# Variants of a minibinder against the UPF0292 protein Mtc_0513

The binder covered a mostly helical surface of the archaeal UPF0292 protein Mtc_0513, where two phenylalanines and other nonpolar side chains lay among polar and charged ones. Nothing here was measured in an experiment: both the structures and the effects on binding were computed.

Target sequence, possibly one domain of the protein: MMDERERLAEIQAILDELASRAAEGAVILVEGRRDKASLEELGVKGNIVMTSQKQLFNLAECVSRQHKDIIILSDWDVRGDEVARSAEAFLKSNCARPDVEIRRRLRLLTQKEIMDVESLYGYMERLKSQCITKQAGTRR

Starting minibinder, 64 residues: MSEVEKLYLQIKAYAKRKGYSPKAAEILDQAEDIFAYYEKEGLDEENSQKMKAYIERLLRKIKQ

Co-folded model of the target and the binder:
């Protein structure tokens, strides 16, 4: 089982990859404004687009006209799984390259505690705090 | 039965004829995801025609 320091490092590595791909022009799809805000607080900047604002097939058509690298970060609950599958299918049909692997990796690391990107900033702050507290406690 | 559903059922039939080859299975998976979206969303006529176009595209791919 992965300890808290390893989990923090693994999530940070994913966030660094996400930020790098966004800087290179990848579009990030999130469900809502709070998801976008969470990513921005975590240092991920770029073209973050919200799926809640229009029909998914229209969004996929609009985004795919100018961007082929699309990262899907819908919530990893039942509804968000449906959003991810539908978005992937529409994007593939528009000849884009959707990525669902970053979402899967985040889910595997976090699913016991959180179910979405909105919660990720707070979760990372809690992990950082827990790692500091644990280090202080183990000096004896 | 809607036109979208009729086309989706044709994709299912073709996937079976193809013995669920990797390509046919992938096309069927995509069709299932699009059809599930269609059933859930309650689309108007214009948007239903767009869904029909998406399924028709997949039907062409599986027929190859």

The binder faced the target mainly with its second and third helices. Each round made substitutions in the best design so far, called the template, and was compared with it.

Round 1. When E41→I and Y54→V were introduced together into the starting design, predicted binding declined sharply. Binder E41, in helix 2, had only grazed target Q55. Binder Y54, in helix 3, had rested against target F57, F90 and S93 and hydrogen-bonded to E61 and N94. The variant could not be placed reliably on the target. Losing the tyrosine seemed the likelier cause, but this round did not separate the two substitutions, and neither was kept.

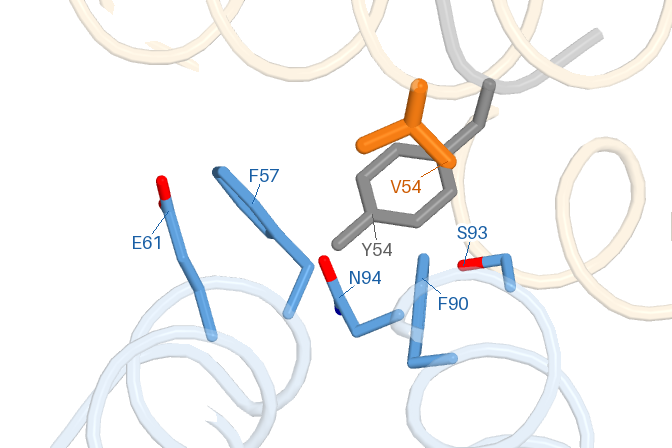
Y54→V near target F57, E61, F90, S93 and N94, with the old side chain in gray, the new one in orange and target residues in blue. Only one of the repeated predictions is pictured each time, with dashes for its possible hydrogen bonds; the discussion ignores those that don't recur across predictions.

Round 2. For the binder in complex with the target, Y54→S alone was predicted to reduce affinity greatly. No dependable binding arrangement emerged, and the template kept Y54. Serine retained a hydroxyl but lacked the ring, so it probably could neither cover target F57 and F90 nor reach E61 and N94.

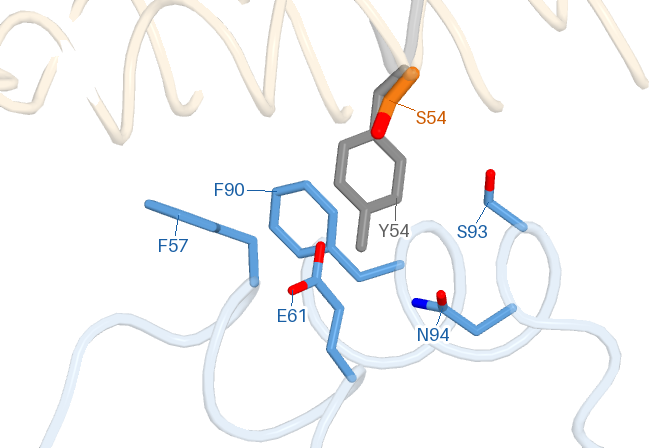
Y54→S, overlaid on the template's pose, with target F57, E61, F90, S93 and N94.

Round 3. The outcome of K12→R was no real change in predicted binding. Neither lysine nor arginine at this helix 1 position made steady contact with the target, which may explain why exchanging one positive side chain for another mattered little. Elsewhere, binder R57 lost its hydrogen bond to the backbone of target S93 at no evident cost. The template was unchanged.

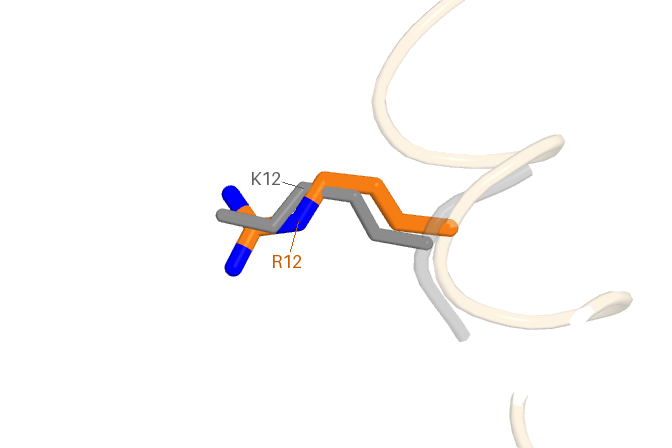
K12→R, with no target residue close enough to be drawn.

Round 4. With Y54→N, modelled engagement of the target waned severely. The position of the bound variant was uncertain, and the substitution was dropped. Asparagine offered hydrogen-bonding groups, but on a short side chain with no aromatic face. Together with the serine result, this suggested that polarity alone could not replace tyrosine's reach and its contact with target F57 and F90.

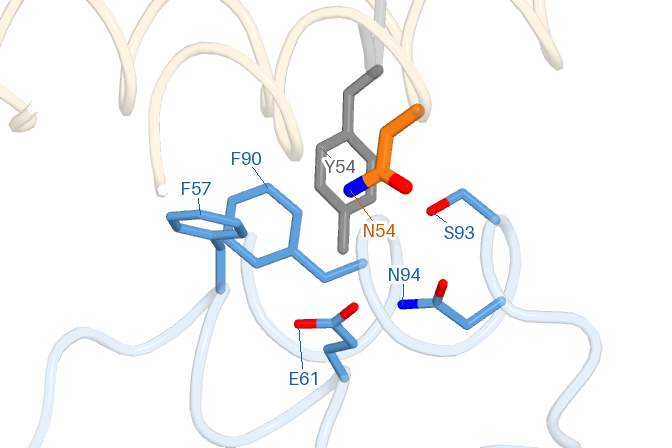
Y54→N among target F57, E61, F90, S93 and N94.

Round 5. E41→Q was binding-neutral in the prediction. Glutamine brushed target Q55 as lightly as glutamate had, so the negative charge at this helix 2 position appeared to matter little in this template. E41 was retained.

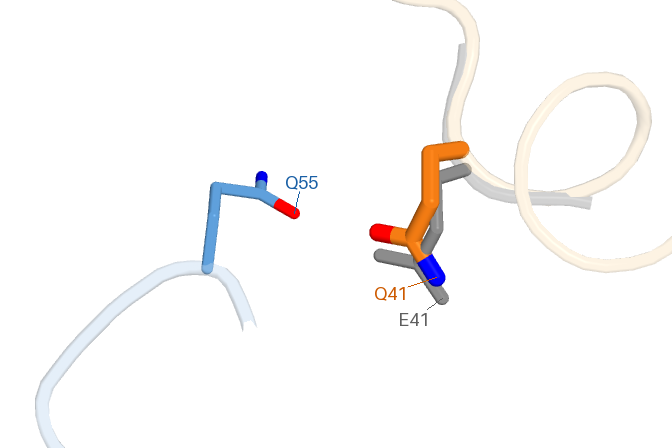
E41→Q beside target Q55.

Round 6. D33→N gave a binder predicted to be far better than the template. In helix 2, aspartate had lain against target R85 and formed a salt bridge with it. Asparagine, similar in size but neutral, kept the packing and gave up the bridge. The contacts did not explain the gain, although an exposed salt bridge can be worth little because water competes for both charges. The variant became the template.

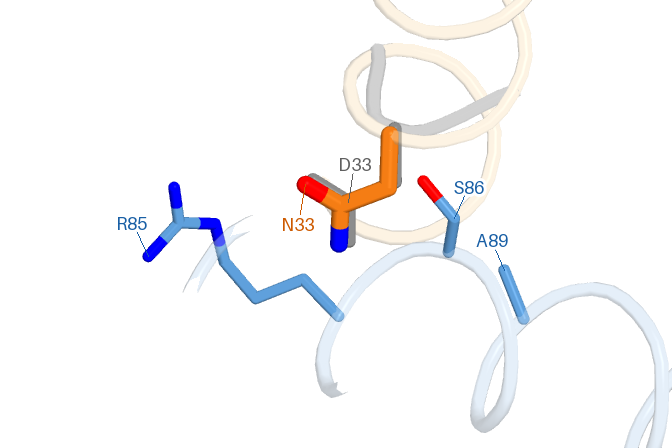
D33→N with target R85, S86 and A89.

Round 7. When K50→Y was introduced into the new template, computed binding fell steeply. The helix 3 lysine had leaned on target F57 and hydrogen-bonded to N58, whereas the variant had no trustworthy placement. A rigid ring may have fitted poorly where a slender, flexible chain had supplied both nonpolar contact and a polar tip. K50 stayed.

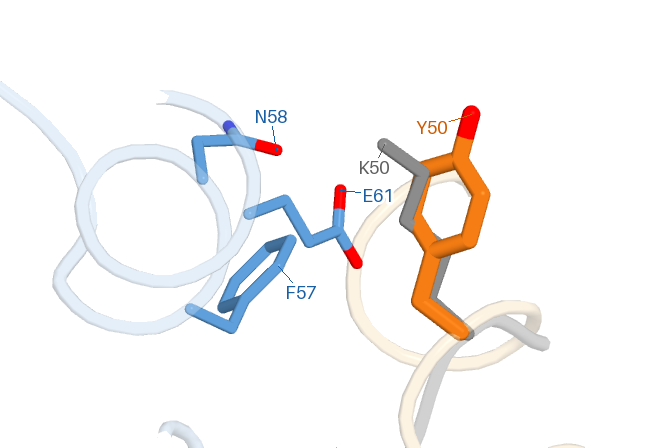
K50→Y, overlaid on the template's pose, with target F57, N58 and E61.

Round 8. In the modelled complex, I34→L was a strongly affinity-reducing change. Binder I34, in helix 2, had sat against target A89 and F90, and with leucine the binding mode became uncertain. Because the two side chains share size and hydrophobicity but branch at different carbons, the result suggested that shape mattered here. Leucine was not kept.

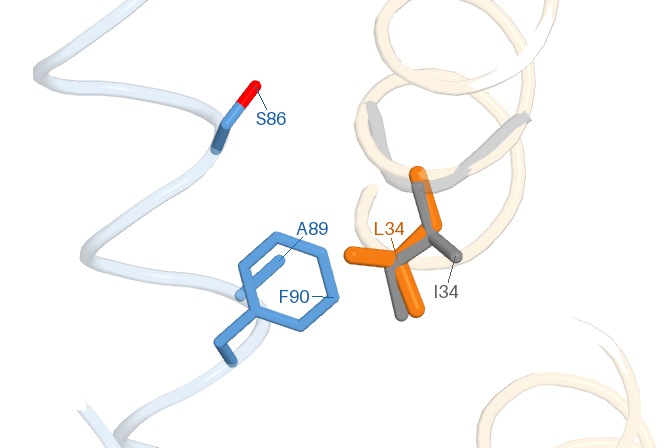
I34→L with target S86, A89 and F90.

Round 9. The outcome of I34→W was a large loss of predicted binding. Again no reliable complex emerged. Tryptophan's double ring was probably too bulky for the space beside target A89 and F90, in keeping with the close fit suggested by leucine. The template kept I34.

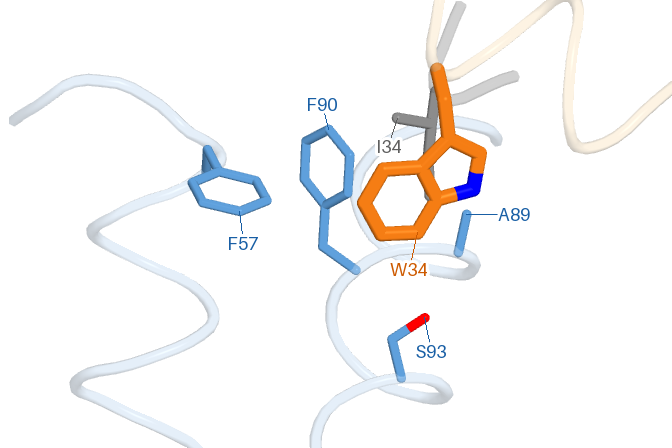
I34→W with target F57, A89, F90 and S93.

Round 10. With K40→R, predicted engagement of the target intensified. The helix 2 lysine had formed a salt bridge with target E82. Arginine preserved it, pressed against E82 and added a hydrogen bond to target S86, though it also lay near the positive charge of target R79. The added contacts of its broad guanidinium group plausibly outweighed that repulsion. R40 joined N33 in the template.

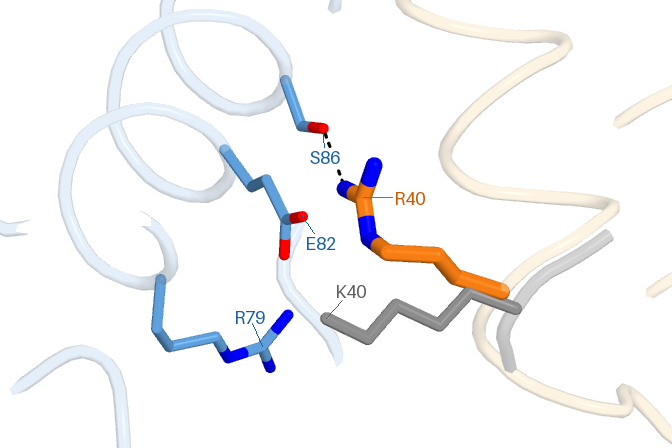
K40→R with target R79, E82 and S86.

Round 11. Q30→I together with M51→V was a heavy loss for computed binding. Binder Q30, in helix 2, had rested on target K92, and binder M51, in helix 3, on target F57 and F90. The variant could not be positioned with confidence. Both substitutions put β-branched side chains into helices, but the pair did not reveal which was responsible, and the template stood.

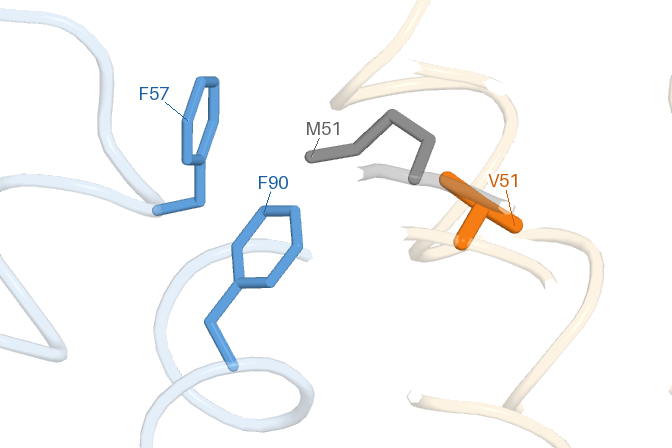
M51→V, overlaid on the template's pose, with target F57 and F90.

Round 12. L43→F gave a binder predicted to be poorer than the template. In the template, this loop leucine made only glancing contact with target Q55. Phenylalanine made no steady contact, and binder Y37 lost its hydrogen bond to Q55. The larger ring may have disturbed this edge of the interface while adding nothing of its own. L43 was retained.

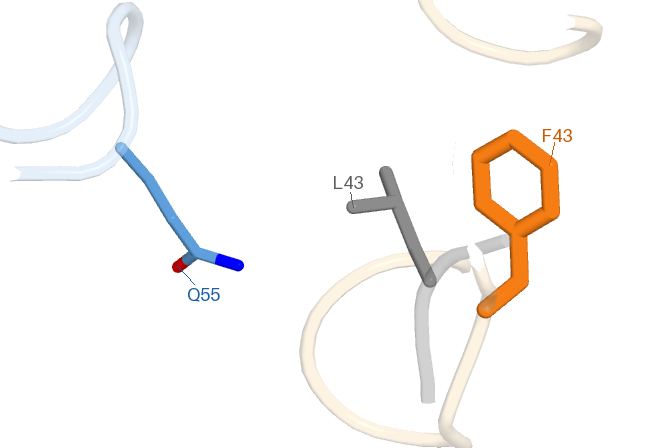
L43→F with target Q55.

Round 13. When M51→V was introduced alone, predicted binding held steady. The shorter valine still touched target F57 but no longer reached F90, so methionine's contact with F90 appeared dispensable. This pointed to Q30→I, or the combination, as the source of the loss in round 11. The template kept M51.

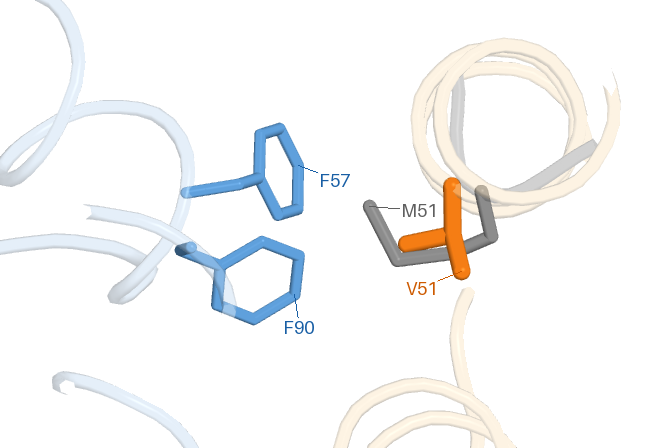
M51→V with target F57 and F90.

Round 14. Q30→I alone was computed to be a strongly affinity-reducing change, enough to account for round 11. Glutamine had lain against target K92, but the isoleucine variant had no well-defined placement, so its contacts could not show why it fared so badly. The template stayed as it was.

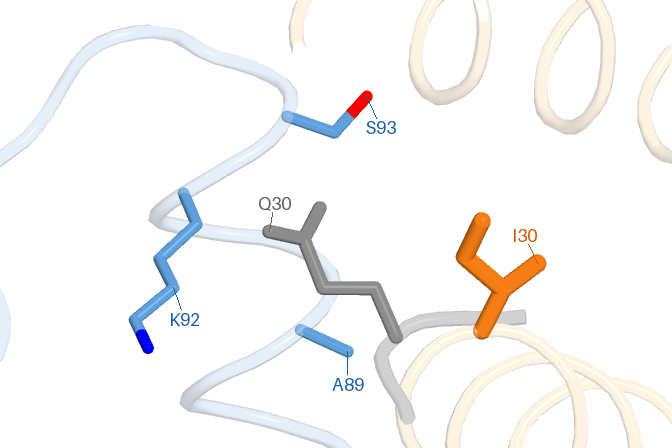
Q30→I, overlaid on the template's pose, with target A89, K92 and S93.

Round 15. The outcome of Y37→I with Y54→D was a large predicted loss of binding. Binder Y37, in helix 2, had nestled against target L56, F57, S86 and F90 and hydrogen-bonded to Q55 and the L56 backbone. With both tyrosines gone, no credible bound arrangement emerged. Aspartate at 54 might also have repelled target E61. Since other replacements of Y54 had been very costly alone, the share due to Y37→I was unknown. Neither substitution was kept.

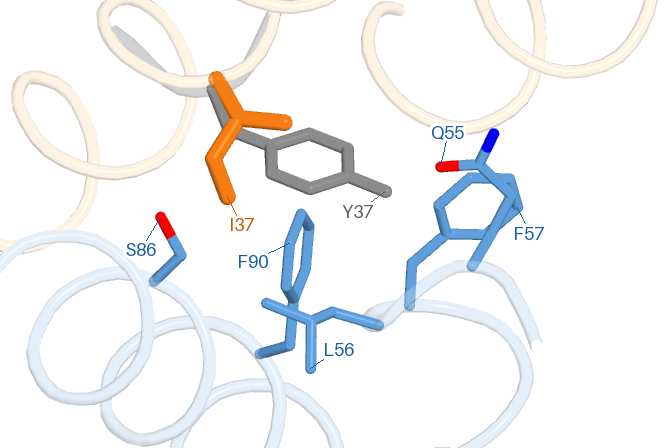
Y37→I, overlaid on the template's pose, with target Q55, L56, F57, S86 and F90.

Round 16. With Y14→E and Q30→I together, modelled engagement of the target strengthened. Binder I30 kept glutamine's contact with target K92 and also reached A89. Meanwhile, binder I34 lost contact with A89, and binder Y37 lost its hydrogen bond to the target L56 backbone. Position 14, in helix 1, made no steady target contact before or after, yet Y14→E was the only difference from the round 14 variant. The contacts did not explain this reversal; an indirect effect on the binder's fold or overall charge was possible. Y14→E was never tried alone, and both substitutions were carried forward.

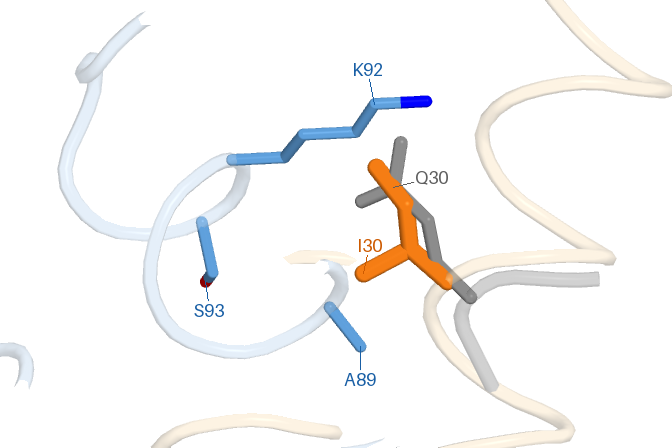
Q30→I with target A89, K92 and S93.

The round 16 variant was the best overall. It carried Y14→E, Q30→I, D33→N and K40→R, had a confidently modelled interface and was predicted to bind far better than the starting design.

Final sequence: MSEVEKLYLQIKAEAKRKGYSPKAAEILDIAENIFAYYEREGLDEENSQKMKAYIERLLRKIKQ

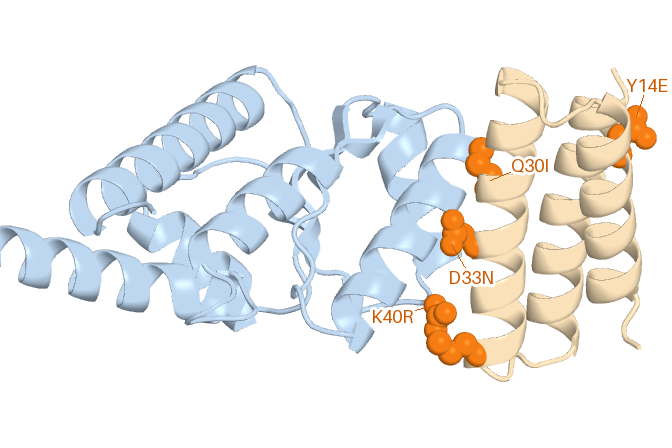
The whole final complex, with the target in pale blue, the binder in pale orange and the side chains that differ from the start as orange spheres.

Against this target, the predictions favored covering F57 and F90 with well-fitted nonpolar surfaces while hydrogen-bonding to their neighbours. On the binder, the clearest preferences were tyrosine at 54, with its ring and hydroxyl, and isoleucine at 34. Y37 made extensive contacts too, though it was never changed alone. Position 50 favored flexible lysine over tyrosine, while 51 accepted methionine or valine.

Around that core, the predictions favored neutral asparagine at binder position 33 against target R85, and arginine at 40 against target E82 and S86. Isoleucine at 30, against target A89 and K92, was favored only in the company of binder E14. They disfavored small side chains at binder position 54, leucine or tryptophan at 34, tyrosine at 50, phenylalanine in the loop at 43, and isoleucine at 30 while Y14 remained.